# Reading a nanobody interface, change by change

The target is a DUF721 domain-containing protein from Bacteroidales: MQRKDAQKLSELLPQILADQQLDRRLDETQAAVLWKEIFGEAVARYTTQVYVRAGVLYVSLSSAVLRNELLSCKKSLLHRLNEEMGRLVVKDIILR

The starting binder is a nanobody (VHH): EVQLVESGGGLVQAGGSLRLSCVASGITFEPILMAWYRQPPGNERDWVATILRALKFYADSVKGRFTVSRDNAKNTLYLQMNSLEPEDTATYYCWDLSYNIWGQGTLVTVSS

Modelled complex:
């Protein structure tokens, strides 16, 4: 995805989440696009499902090796996600 | 200020090799995920390769020919390109996840 398109989407998604209150679920399609935009094609290629529930991001991965590597740097991933979203407070990332 | 600078591009004959470098300066913490993308003339930017800590991922079109690697002591990402084809002609860009920044690109031209 081109950087121009990624920036437009990333500008809209935080506003939508803020306007929909904390308890509303993020649409799976929007969460998947966000995940790919932030973490790139390689990670997205092995991602089978992404959703947000109660402030926690759930990510299903088809590669155990990738999952283990992401787990070892989870704090950095969470920090990066929250920086990008600005107003979205993601409490944790659950890698399955 | 964090900056990525690519180098190593140039003109090469089909079947040849080039090694691209991407030097990161101004980094305040270790990069966790970096990638190479390329933009062929008149086309959109396409993913080429990603390095995530020790894991390496490649687009199908470059598997077996390209190798991504990183030297953390030099803050440098590399792309070794072997068995180059005319279809590999593009401007190659380096990208860093942590800072969400791109380099200015280095042109690779593969002649037949």
């Amino acid at each position: 995805m081109q950087r121009k398109d990624a920036q437009k989407l990333s500008e809209l998604l935080p506003q939508i989440l803020a306007d929909q209150q904390l308890d509303r679920r993020l649409d799976e399609t929007q969460a998947a696009v966000l995940w790919k935009e932030i973490f790139g094609e390689a990670v997205a290629r092995y991602t089978t499902q992404v959703y947000v529930r109660a402030g926690v991001l759930y990510v299903s991965l088809s590669s155990a090796v990738l999952r283990n590597e992401l787990l070892s740097c989870k704090k950095s991933l969470l920090h990066r996600l929250n920086e990008e979203m600005g107003r979205l407070v993601v409490k944790d990332i659950i890698l399955r | 200020e964090v900056q990525l600078v690519e180098s190593g591009g140039g003109l090469v004959q089909a079947g040849g090799s080039l090694r691209l470098s991407c030097v990161a300066s101004g980094i305040t913490f270790e990069p966790i995920l970096m990638a190479w993308y390329r933009q062929p003339p008149g086309n959109e930017r396409d993913w080429v390769a990603t390095i995530l800590r020790a894991l390496k991922f490649y687009a199908d079109s470059v598997k077996g020919r390209f190798t991504v690697s990183r030297d953390n002591a030099k803050n440098t990402l590399y792309l070794q390109m072997n068995s180059l084809e005319p279809e590999d002609t593009a401007t190659y860009y380096c990208w860093d996840l942590s800072y969400n920044i791109w380099g200015q690109g280095t042109l690779v031209t593969v002649s037949s």

The site is mostly helical, spanning target residues E37 to Y46 and V65 to E84. It mixes hydrophobic side chains, such as F39, L66 and L77, with charged ones, such as R45, E69 and R80. Both chains are numbered sequentially, with no antibody scheme, and every change is in the binder.

All structures and binding outcomes here come from a computer's assessment of predicted interfaces, not from measurement.

## I32F

The starting design has no reliable pose, so its contacts are unknown. What is the expected outcome of giving CDR1 an aromatic ring with I32F?

Probably unchanged binding. The pose stays uncertain, and the change is dropped.

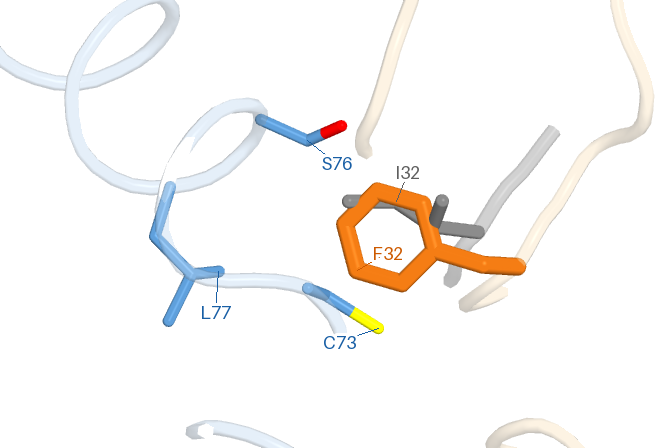
I32F near target C73, S76 and L77, with the old side chain gray, the new one orange and the target blue, as in all close-ups. In every panel, a dashed line is a polar contact in that particular model; a bond that most other predictions lack is treated as absent in the text.

## L55M, F57W and L97D

Does the binder do better with a flexible methionine and a larger ring in CDR2, plus an acid in CDR3?

No, it is predicted to bind worse. With no dependable pose, contacts cannot say why.

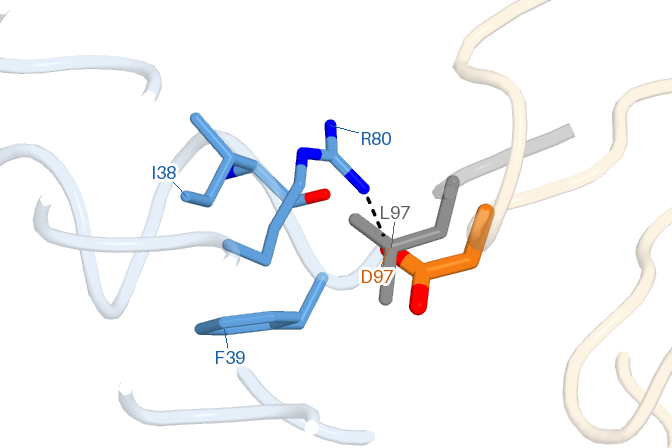
L97D near target I38, F39 and R80.

## T50V, L97R and N100Y

Here CDR2 loses a hydroxyl, while CDR3 gains a positive charge and a ring. Does this reduce affinity?

Yes, predicted affinity decreases. The placement is still unsettled, and no single change can be blamed.

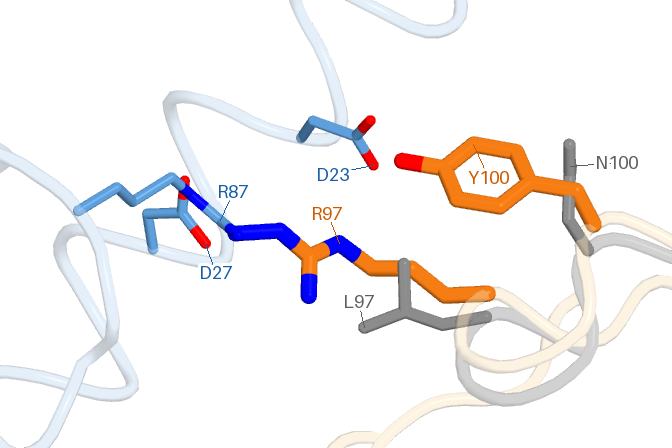
L97R and N100Y near target D23, D27 and R87, with the old binder laid onto the new pose.

## F29E and S98D

Does adding an acid to both CDR1 and CDR3 improve recognition of the target?

No, modelled recognition is about the same, again without a trustworthy pose. The start remains the best design so far.

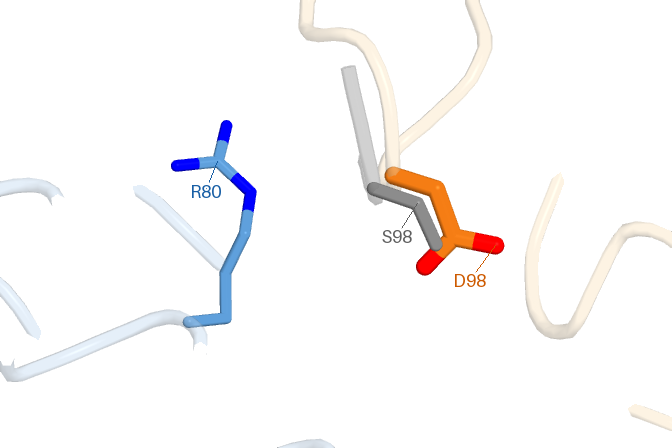
S98D near target R80.

## A54P and L97I

Proline restricts the CDR2 backbone, and isoleucine moves the branch of a CDR3 side chain closer to the main chain. What outcome should we expect?

Probably little difference in binding. No clear pose emerges, and neither change is kept.

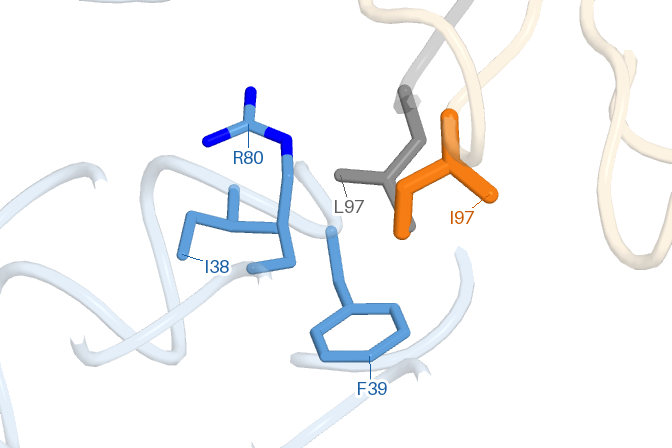
L97I near target I38, F39 and R80.

## I32F, L33F and L97V

Does the binder bind better with two neighboring rings in CDR1 and a smaller hydrophobic residue in CDR3?

Yes, the prediction is better, and a credible pose appears. Binder F32 rests on target C73, while F33 and V97 both meet target F39. The V97 backbone also hydrogen-bonds to target R80.

Burying the target's ring between hydrophobic side chains plausibly anchors the binder. I32F alone was not enough, but the shares of the three changes are unknown. This becomes the best design so far.

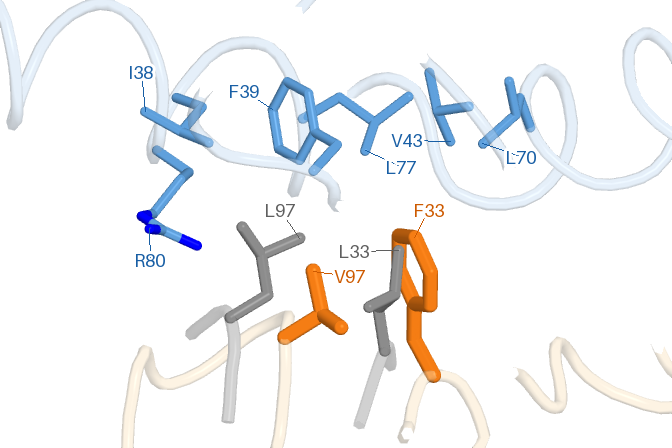
L97V and L33F near target I38, F39, V43, L70, L77 and R80.

## T50I

T50, in CDR2, sits against target A42. Does the larger, nonpolar isoleucine reduce affinity?

Yes, predicted affinity falls sharply, and the pose becomes unreliable. There may be too little room beside A42, or the threonine hydroxyl may matter.

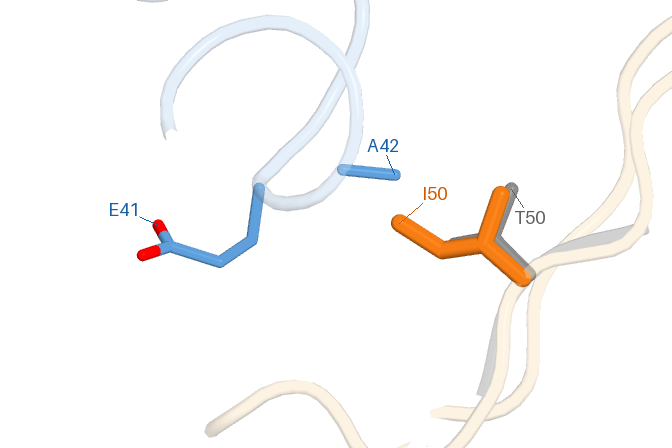
T50I near target E41 and A42, with the variant laid onto the earlier pose.

## R53S, L55N and N100Y

Binder R53 forms a salt bridge with target E69 and a hydrogen bond to S72. Binder L55 covers target V65, L66 and E69, and N100 lies against target R80. Do two small polar residues and a tyrosine improve recognition?

No, modelled recognition worsens. S53 and N55 both hydrogen-bond to target E69, and Y100 touches target I38 as well as R80. However, the salt bridge and the contacts with S72 and L66 are gone, which may outweigh those gains.

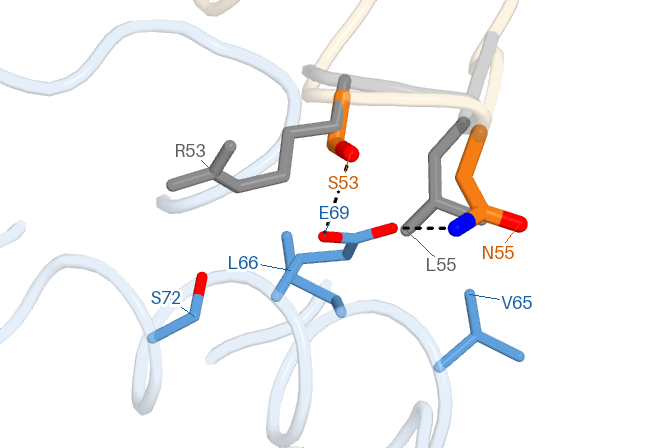
L55N and R53S near target V65, L66, E69 and S72.

## L52G

L52, in CDR2, leans on target E69 and L70. What is the expected outcome of removing its side chain?

Probably greatly diminished binding, with no dependable pose. Glycine likely leaves a gap against the target helix and may loosen the loop.

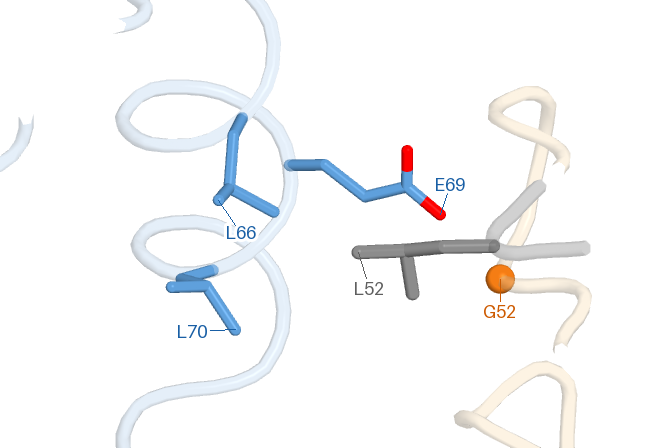
L52G near target L66, E69 and L70.

## L52I and F57L

Binder L52 touches target E69 and L70, and nearby F57 meets target A42, Y46 and L66. Does the binder do better with isoleucine and leucine here?

Yes, it is predicted to bind better, and both changes are carried forward. I52 only grazes target V43, L66, E69 and L70, while L57 keeps A42 and Y46 but loses L66. Elsewhere, binder F33 now reaches target L77. The reshaped CDR2 may let CDR1 settle closer, though neither change is tested alone.

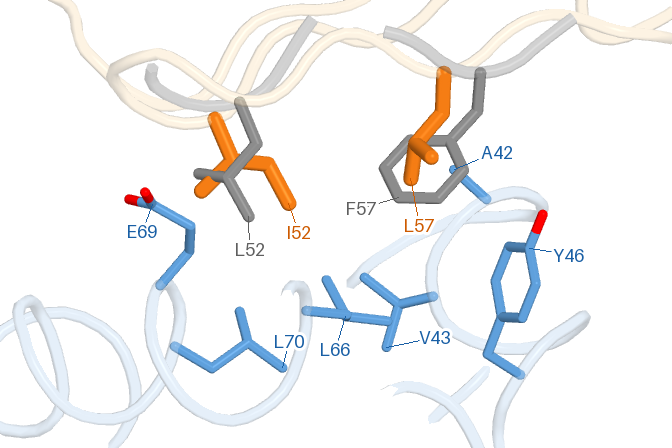
F57L and L52I near target A42, V43, Y46, L66, E69 and L70.

## L57G and N100D

Binder L57 contacts target A42 and Y46, and N100 touches and hydrogen-bonds to target R80. Do glycine and aspartate reduce affinity?

Yes, computed affinity drops steeply, and the pose is no longer clear. Losing the leucine's packing is a plausible cause. Aspartate could pair with R80, but the target's acidic E84 is also nearby, so its part is uncertain.

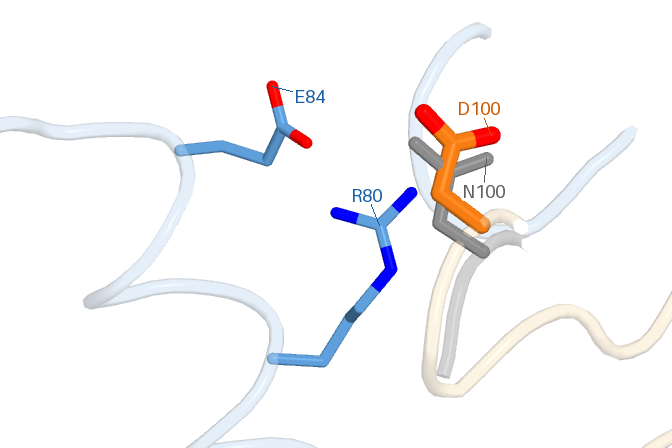
N100D near target R80 and E84, with the variant laid onto the earlier pose.

## F33L, I52F and N100S

Binder F33 lies on target F39 and L77, I52 brushes the surface around target L66 and L70, and N100 bonds to target R80. Does shifting the ring from 33 to 52 and shortening 100 improve recognition?

No, predicted recognition is far worse, with no reliable pose. Leucine may underfill the space at 33, or phenylalanine may crowd 52, but the effects cannot be separated.

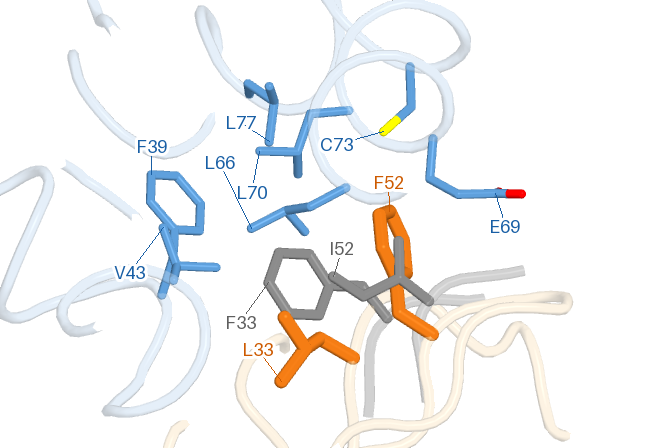
I52F and F33L near target F39, V43, L66, E69, L70, C73 and L77.

## F33L, T50I and W95F

Binder F33 and W95 both contact target F39, also reaching L77 and G40 respectively, and T50 meets target A42. What should we expect from shrinking the first two and enlarging the third?

Probably much weaker binding, and the pose is again uncertain. Target F39 may lose cover, but T50I was already very damaging alone, so this says little about the other two changes.

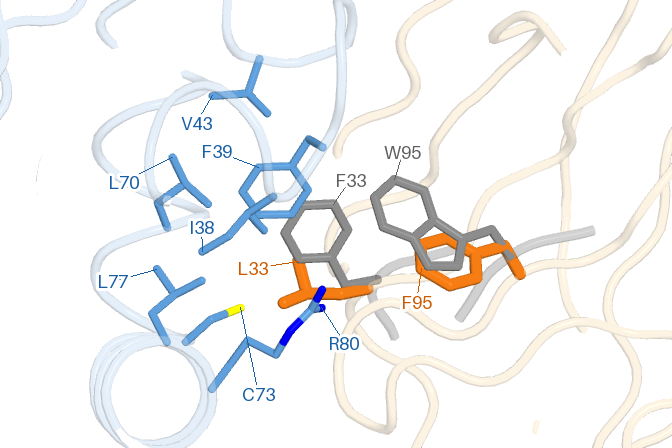
F33L and W95F near target I38, F39, V43, L70, C73, L77 and R80.

## S98L

S98, in CDR3, makes only glancing contact with target R80. Does the binder bind better with leucine there?

Yes, the prediction is far better. L98 nestles against target S76 and R80. Arginine has a hydrocarbon stretch below its charged tip, and leucine probably buries surface that serine left open. This is now the best design so far.

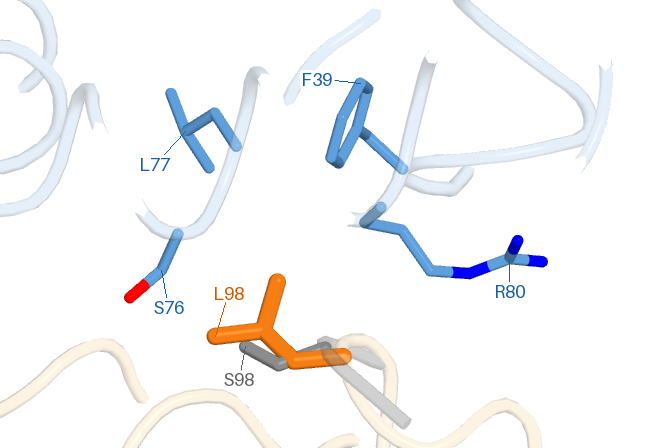
S98L near target F39, S76, L77 and R80.

## R53N and A54S

Binder R53 holds its salt bridge to target E69, which A54 just skims. Do two neutral polar residues reduce affinity?

Yes, modelled affinity decreases greatly, and the binder takes a different pose. N53 now hydrogen-bonds to the backbone of target E37 and I38 and touches F39, while S54 grazes I38. These contacts apparently cannot replace the earlier arrangement.

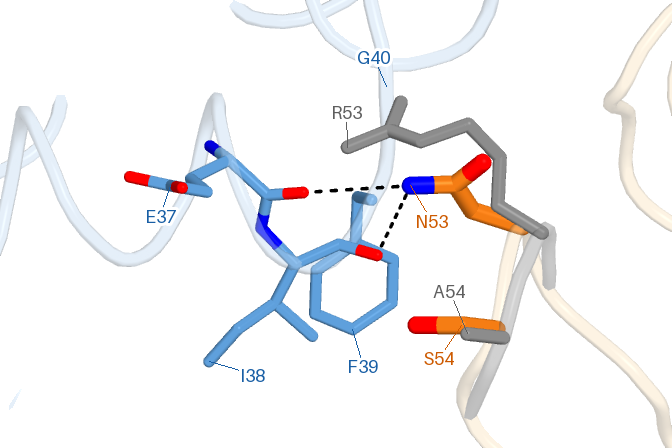
R53N and A54S near target E37, I38, F39 and G40, with the old binder laid onto the new pose.

## R53N

With A54 left in place, does replacing only the arginine that pairs with target E69 improve recognition?

No, predicted recognition is much worse. The pose shifts again, leaving N53 in faint contact with target E37 to G40. This change suffices for the loss, suggesting that the salt bridge helps position CDR2. The earlier decline in the design containing R53S fits that reading.

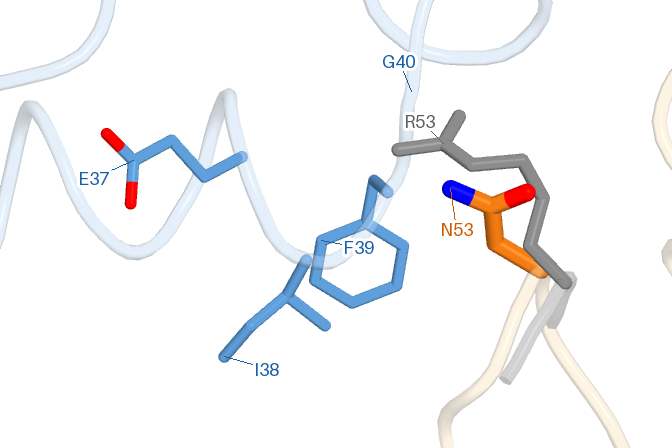
R53N near target E37, I38, F39 and G40, with the old binder laid onto the new pose.

## What this target wants

The best design overall carries I32F, L33F, L52I, F57L, L97V and S98L: EVQLVESGGGLVQAGGSLRLSCVASGITFEPFFMAWYRQPPGNERDWVATIIRALKLYADSVKGRFTVSRDNAKNTLYLQMNSLEPEDTATYYCWDVLYNIWGQGTLVTVSS

It has a confidently modelled interface and is predicted to bind far better than the start.

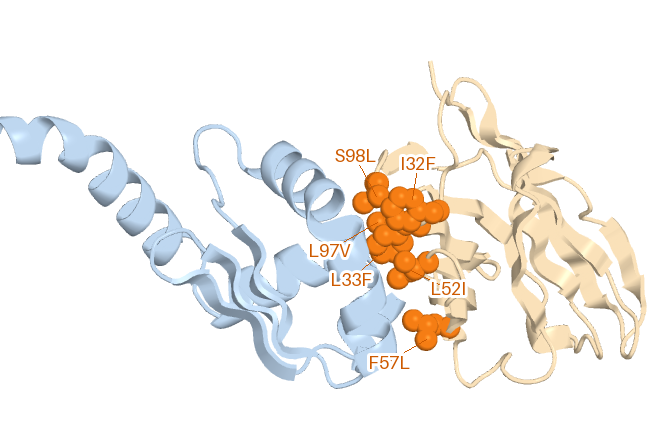
The final complex, with the target pale blue, the binder pale orange and the side chains that differ from the start as orange spheres.

The predictions favor a hydrophobic center around target F39, formed by binder F33, W95 and V97. F33 also reaches target V43 and L77, and F32 covers target C73. Leucine at 98, against target S76 and R80, is the clearest single gain, with N100 alongside on R80.

In CDR2, they favor arginine at 53 facing target E69, threonine at 50 against A42, and medium aliphatic side chains at 52, 55 and 57. The framework also takes part, though it is never varied: binder Y37 hydrogen-bonds to the backbone of target E41, W47 lies on E41 and A42, and D60 forms a salt bridge with R45.

The clearest things to avoid are isoleucine at 50, glycine at 52 and asparagine at 53. Leucine at 33, glycine at 57 and polar asparagine at 55 also look unfavorable, but only in combination with other changes.